# A nanobody against the ATP synthase epsilon chain

How does a binder cover a greasy stretch of beta sheet that has charged side chains in and around it? That is the problem posed by this site on the ATP synthase epsilon chain from Candidatus Lambdaproteobacteria. Leucines and phenylalanines offer surface to bury, while a glutamate, an arginine and a lysine need polar partners or access to water.

Target sequence: MSLILEIITPKARMVEVETTEVTLPGELGELGVLAGHIPLLTSLKSGVLRYQSVKETKAFAIHFGFAEIFNNRVTVLAKEAEAGALIDGAHAQAEVQRLHEALNSCEKSSKEEAKLIQELTKAETRLLASKS

Starting nanobody: QVKLQESGGGLVQPGESLTLSCAVSVRVSSPQLRGWYRQAPGKQREMVASILSNGRIYYLDSVKGRFTVSRDNTKNTVKLQMNSLKPEDTAIYYCNAWLFLGDDLGEYWGQGTQVTVSS

A model of the two together, with the target as the first chain:
């Protein structure tokens, strides 16, 4: 039994593939999907989506989205999605460091702090996706 | 701003029908999810019916066969036909949508419309 995975952004359909397993960054934690999964519609937090290819696990950084699981099809609607293999891991690592430093020096409870937290979450997700 | 507006709620007797309608204030031309949720007093909100991004339709088991969801993209509306209504269907019904607008994805909710099925 297999699944069809789609990842769709405002700009493109990033992925449409057959796979045996998809792991999603659900709001309450990692959610694993196999064929025969019951219908489920859920929001996704910023995190790493993983799926099985013939020889390897592939990864995408997802930065806000929603997943539809129905009839052995997983459809992800994402504001942004990046293939982990295409992410510059060294750059993502540097961004994480830069954003940690900026957060340490910014005014607490400011609009700047909120923006930095969002940017840090995105950079951390990109780094994680690049490592697999 | 995107606005969802429900209409068609009301008070009915068991076995009667209602049609709910939800209008979206902007033209939507890309994949989206639109559907209906309901919340009875003291209970958690539950999904009732949804048109998925690929056009497939989900129904809550307790309404399957009685409720029908449909959409009219030219009018930017989603409808919920509710037949054979039961007192257990009494709830506030909310329209919900996940929409791509420009380079963004957002989730939107209507204010809700009351459906009451008397005994």
């Amino acid at each position: 039994m297999s699944l069809i995975l789609e990842i769709i952004t405002p700009k493109a359909r990033m992925v449409e593939v057959e796979t045996t397993e998809v792991t999603l960054p659900g709001e309450l934690g990692e959610l694993g999907v196999l064929a025969g999964h019951i219908p489920l519609l859920t929001s996704l937090k910023s995190g790493v989506l993983r799926y099985q290819s013939v020889k390897e696990t592939k990864a995408f950084a997802i930065h806000f989205g929603f997943a539809e699981i129905f009839n052995n099809r997983v459809t992800v609607l994402a504001k942004e999605a990046e293939a982990g293999a295409l992410i510059d891991g060294a750059h993502a690592q540097a961004e994480v460091q830069r954003l940690h430093e900026a957060l340490n020096s910014c005014e607490k409870s400011s609009k700047e702090e909120a923006k930095l937290i969002q940017e840090l979450t995105k950079a951390e997700t990109r780094l994680l996706a690049s490592k697999s | 701003q995107v606005k969802l507006q429900e209409s068609g709620g009301g008070l009915v007797q068991p076995g009667e029908s209602l049609t709910l309608s939800c209008a979206v204030s902007v033209r939507v031309s890309s994949p989206q999810l639109r559907g209906w949720y309901r919340q009875a007093p003291g209970k958690q909100r539950e999904m009732v019916a949804s048109i998925l991004s690929n056009g497939r339709i989900y129904y809550l088991d307790s309404v399957k066969g009685r409720f029908t969801v449909s959409r009219d993209n030219t009018k930017n509306t989603v409808k919920l036909q509710m037949n054979s209504l039961k007192p257990e269907d009494t709830a506030i019904y909310y329209c919900n949508a996940w929409l791509f607008l420009g380079d963004d994805l957002g989730e939107y909710w209507g204010q809700g419309t009351q459906v009451t099925v008397s005994s």

Numbering is sequential along each chain and follows no antibody scheme. All structures and outcomes here are computed predictions, not measurements. Each candidate is built from the best design so far, the working design, and compared with it.

## The CDR loops around the sheet

The first candidate swaps leucine 105 to tryptophan in the binder's CDR3 and is a far poorer predicted binder. Leu105 lies against the target's Phe64, Leu77, Ala78 and Lys79, whereas the tryptophan version cannot be placed reliably. The double ring may be too bulky for this spot.

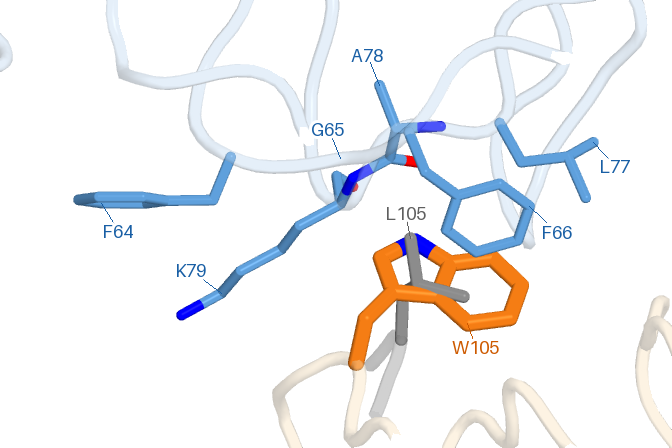
Leucine 105 to tryptophan near Phe64, Phe66, Leu77 and Lys79, with the old side chain gray, the new one orange and target residues blue. Each close-up shows one of several predicted models, with close polar atoms joined by dashes; some don't hold up in repeat predictions, and the text doesn't count them.

Swapping arginine 56 to serine in CDR2 is predicted to strengthen binding. Both side chains touch the target's Phe70, but the arginine also brings a positive charge close to the target's Arg73. Serine probably relieves that repulsion, and it joins the working design.

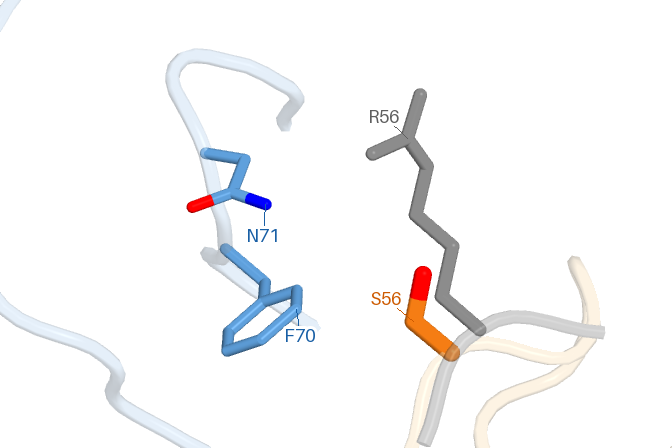
Arginine 56 to serine beside the target's Phe70 and Asn71.

Proline 31 to aspartate, in CDR1, gives a poorer predicted binder. The proline ring rests on the target's Ile8, while aspartate finds no lasting partner, and the binder's Trp98 also loses the target's Ser43. A carboxylate is a poor match for isoleucine, and the loop may miss proline's rigidity. Pro31 stays.

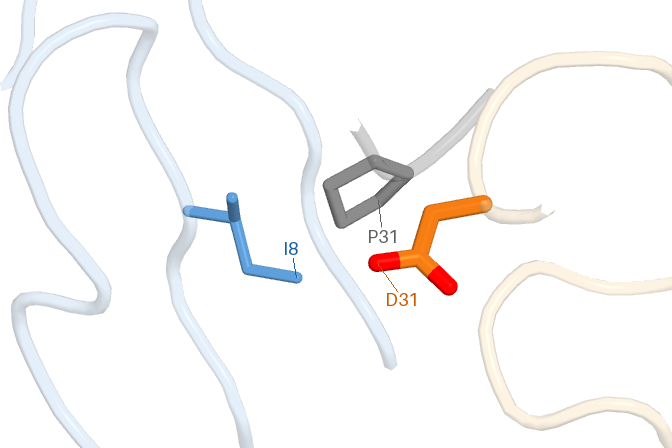
Proline 31 to aspartate beside the target's Ile8.

The next candidate combines isoleucine 57 to leucine with phenylalanine 100 to asparagine, and predicted binding weakens sharply. Ile57 only grazes the target's Phe70, but Phe100 covers the target's Ile8, Thr9, Pro10 and Leu77. With both swapped, no dependable complex emerges. Losing the ring from a largely nonpolar patch is the likelier cause, though neither swap is tested alone.

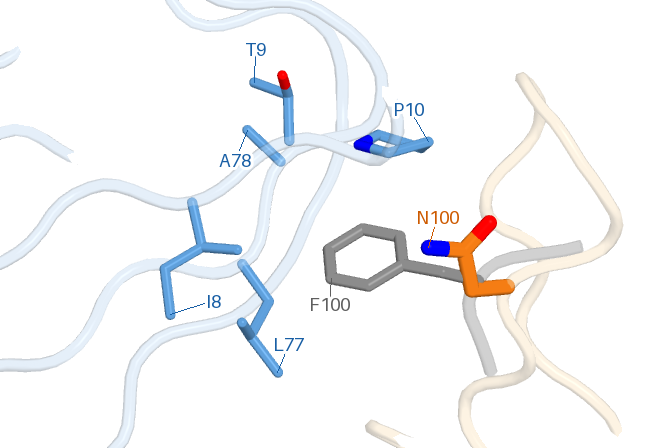
Phenylalanine 100 to asparagine among the target's Ile8, Thr9, Pro10 and Leu77.

## Around the target's Leu41, Glu68 and Phe70

Asparagine 54 to serine and tyrosine 58 to methionine together make a better predicted binder. Position 54 stays marginal, still brushing the target's Glu68 but no longer Arg73. Where Tyr58 meets only the target's Pro39, Met58 also reaches Leu41 and Phe70, while the binder's framework Met47 gives up Leu41. A flexible nonpolar chain plausibly follows this surface better, although the credit belongs to the pair. Both swaps are carried forward.

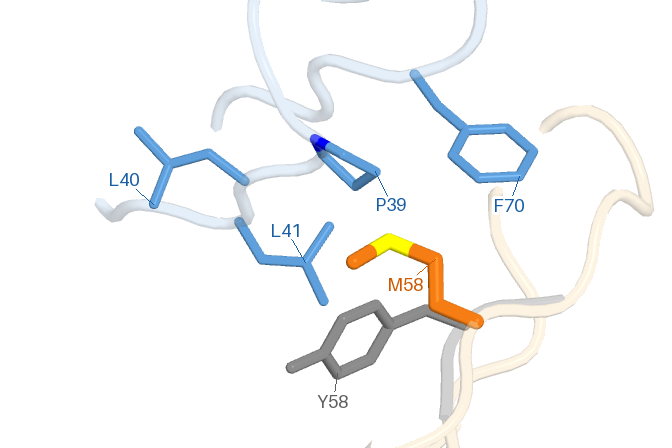
Tyrosine 58 to methionine near the target's Pro39, Leu41 and Phe70.

A candidate with serine 56 to asparagine, phenylalanine 100 to methionine and aspartate 103 to tryptophan is predicted to weaken binding. Asn56 keeps the target's Phe70, and Met100 keeps the ring's partners. Trp103 reaches the target's Lys11, where Asp103 only skims Pro10. Elsewhere, the binder's Ser53 loses the target's Leu77, and its Asp104 no longer nestles against Lys79. Those losses may matter, but no single swap can be blamed, and all are dropped.

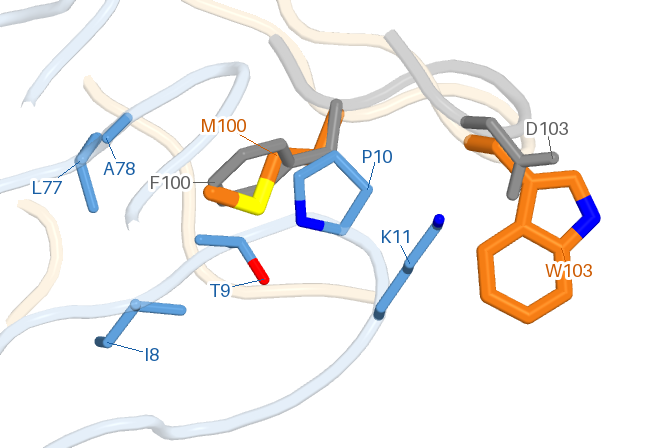
Phenylalanine 100 to methionine and aspartate 103 to tryptophan near the target's Ile8, Pro10, Lys11 and Leu77.

With leucine 52 to histidine as its only swap, the next candidate is a much poorer predicted binder. Leu52 sits against the target's Leu41, Glu68 and Phe70, and the histidine version has no convincing placement. A flat, polar ring probably cannot replace a branched hydrocarbon between the leucine and the phenylalanine.

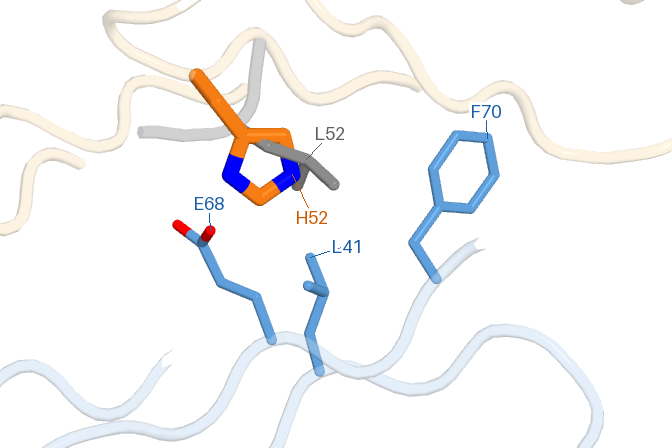
Leucine 52 to histidine, laid onto the earlier pose, with the target's Leu41, Glu68 and Phe70.

Serine 53 to glycine, serine 54 to asparagine and aspartate 103 to serine are together predicted to weaken binding greatly. Ser53 hydrogen bonds to the target's Glu68 through both backbone and side chain. Glycine keeps only the backbone bond and loses the target's Leu77. Asn54 grazes the target's Arg73 instead of Glu68, and Ser103 lightly touches Pro10 and Lys79.

The wider interface shifts as well. The binder's Leu33, Leu52 and Trp98 lose the target's Phe66, Leu41 and Ser43 respectively, while Trp98 gains Leu41 and the binder's Leu105 and Glu107 gain Phe66. The missing hydroxyl is a reasonable suspect, since a covered carboxylate needs hydrogen bond donors. The working design stands.

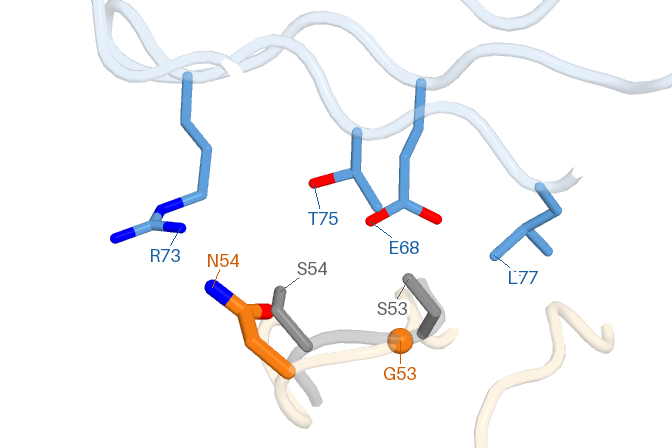
Serine 53 to glycine and serine 54 to asparagine near the target's Glu68, Arg73, Thr75 and Leu77.

Next come serine 53 to glutamine, methionine 58 to asparagine and leucine 101 to isoleucine, which yield a far poorer predicted binder. No trustworthy pose remains to inspect. Glutamine may be too long to reproduce serine's bonds to the target's Glu68, and asparagine is short and polar for the Pro39, Leu41 and Phe70 patch. The binder's Leu101 has no consistent contact to lose, so suspicion falls mainly on the other swaps.

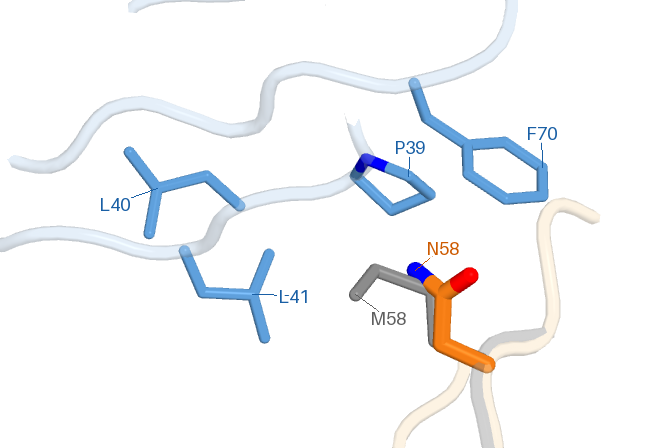
Methionine 58 to asparagine, laid onto the earlier pose, with the target's Pro39, Leu41 and Phe70.

## CDR3 between the target's Pro10 and Lys79

Leucine 33 to valine, serine 54 to histidine and leucine 105 to phenylalanine are jointly predicted to strengthen binding. Val33 keeps the target's Phe66, and His54 makes only glancing contact with Glu68, Phe70, Arg73 and Thr75. In the working design Leu105 touches the target's Leu77, Ala78 and Lys79; Phe105 adds Phe64, Gly65 and Phe66.

The binder's Trp98 cedes Gly65, and its Asp104 sits less snugly on Lys79 but keeps a salt bridge to it. A single ring seems to fill this hollow better than leucine without tryptophan's bulk, though that swap is not isolated. This candidate becomes the working design.

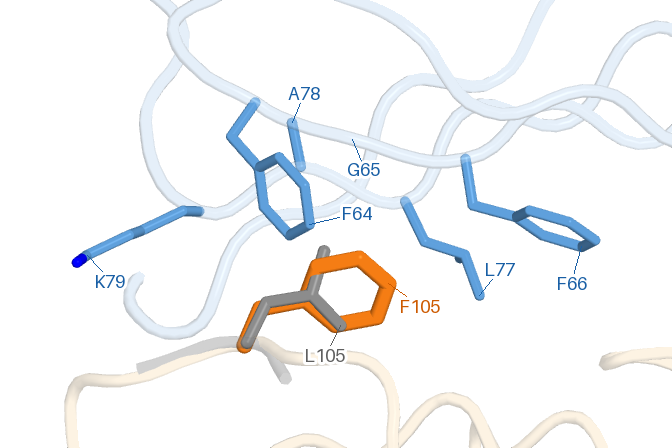
Leucine 105 to phenylalanine among the target's Phe64, Gly65, Phe66, Leu77, Ala78 and Lys79.

Aspartate 103 to asparagine leaves predicted binding about the same. Either side chain just brushes the target's Pro10, so the charge here appears to contribute little. Asp103 stays.

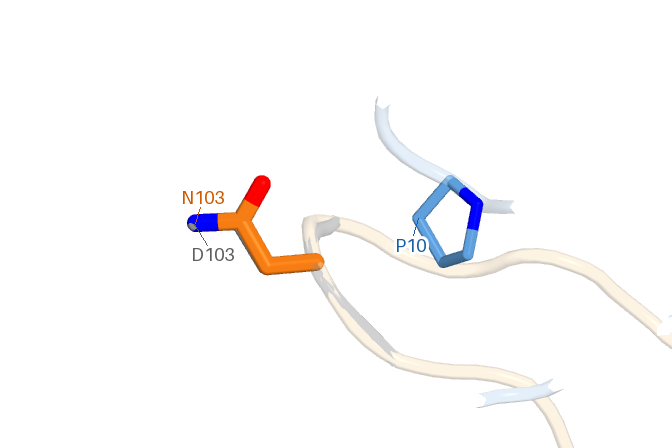
Aspartate 103 to asparagine near the target's Pro10.

Pairing leucine 52 to valine with phenylalanine 100 to aspartate produces a much poorer predicted binder, with no settled pose. Valine may fall short of the target's Leu41 and Phe70, while aspartate would put a charge against Ile8, Pro10 and Leu77. Either could account for the loss.

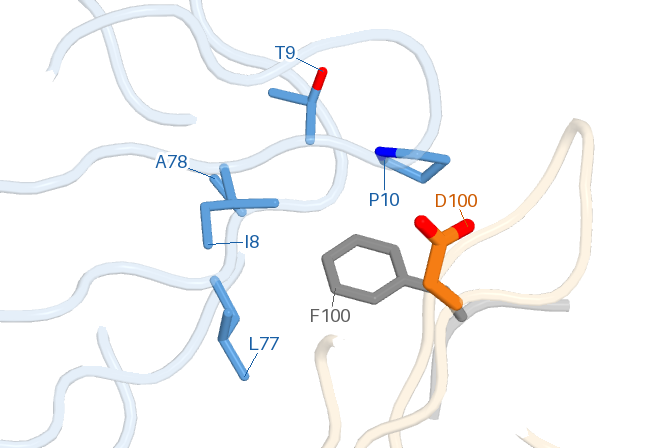
Phenylalanine 100 to aspartate among the target's Ile8, Thr9, Pro10 and Leu77.

Leucine 52 to lysine with phenylalanine 105 to glycine is predicted to weaken binding severely. The complex is too uncertain to show new contacts. Lysine might seem a partner for the target's Glu68, but it would also bring charge between Leu41 and Phe70. Glycine would leave the hollow by the target's Phe64 and Leu77 empty. Neither swap is kept.

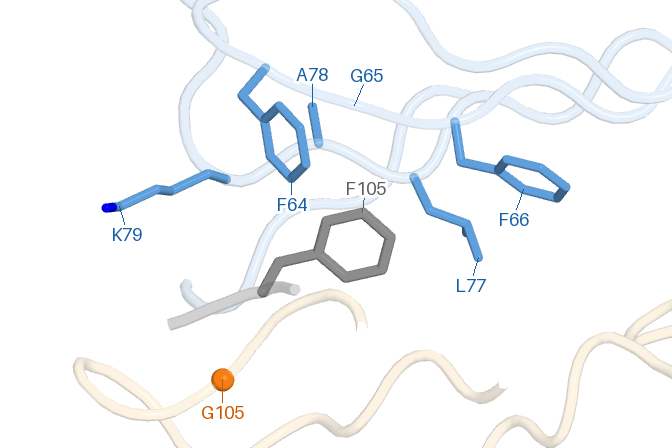
Phenylalanine 105 to glycine, laid onto the earlier pose, with the target's Phe64, Phe66, Leu77 and Lys79.

Histidine 54 to asparagine, methionine 58 to tyrosine and phenylalanine 105 to leucine restore starting residues and give a poorer predicted binder. Asn54 skims only the target's Arg73, Tyr58 holds only Pro39, and Leu105 lets go of Phe64, Gly65 and Phe66. The binder's Met47, Trp98 and Asp104 regain close contact with the target's Leu41, Gly65 and Lys79 respectively, apparently without making up the difference. This fits the idea that broader coverage from Met58 and Phe105 helps, and the working design is unchanged.

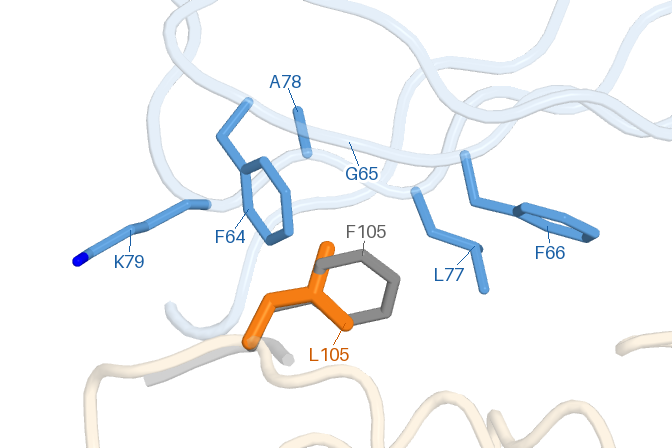
Phenylalanine 105 to leucine among the target's Phe64, Gly65, Phe66, Leu77, Ala78 and Lys79.

A candidate carrying proline 31 to serine, phenylalanine 100 to tyrosine and phenylalanine 105 to histidine is a far poorer predicted binder. Ser31 drifts off the target's Ile8. Tyr100 leaves Ile8, Thr9 and Pro10, lying instead against Phe66 and Leu77. His105 gains a hydrogen bond to the target's Lys79 but otherwise retains only Phe64. The binder's Trp98 loses Phe64, and its Asp104 loses the salt bridge. The added polarity seems to cost more than the new bond repays.

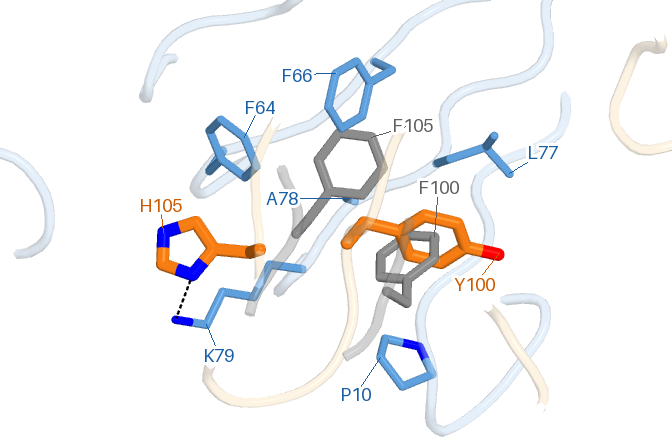
Phenylalanine 100 to tyrosine and phenylalanine 105 to histidine, with the old binder laid onto the new pose, near the target's Pro10, Phe64, Phe66, Leu77 and Lys79.

## The whole interface

The best design overall carries Val33, His54, Ser56, Met58 and Phe105. It is a far better predicted binder than the starting nanobody, and its interface is modelled with confidence.

Final nanobody: QVKLQESGGGLVQPGESLTLSCAVSVRVSSPQVRGWYRQAPGKQREMVASILSHGSIMYLDSVKGRFTVSRDNTKNTVKLQMNSLKPEDTAIYYCNAWLFLGDDFGEYWGQGTQVTVSS

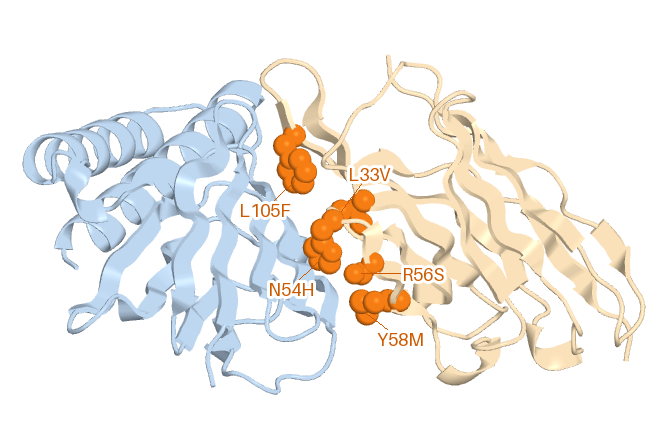
The final complex, with the target pale blue, the binder pale orange and side chains that differ from the start as orange spheres.

The predictions favor well-fitted nonpolar side chains across this sheet. The binder's Leu52 and Met58 cover the target's Leu41 and Phe70, and its Pro31 and Phe100 cover the patch around Ile8. Its Val33, Trp98 and Phe105 gather around the target's Phe66, with Phe105 extending to Leu77 and Ala78. Polar groups are favored where they have a definite partner: a small hydroxyl at binder position 53 for the target's Glu68, and an acid at 104 for Lys79. Trp98 and Asp104 are never swapped, so their case rests on contacts alone.

The same predictions argue against a positive charge at binder position 56 near the target's Arg73, tryptophan at 105, and the loss of Pro31. They also disfavor polar or charged replacements at 52, 100 and 105, although most of those are seen only alongside other swaps.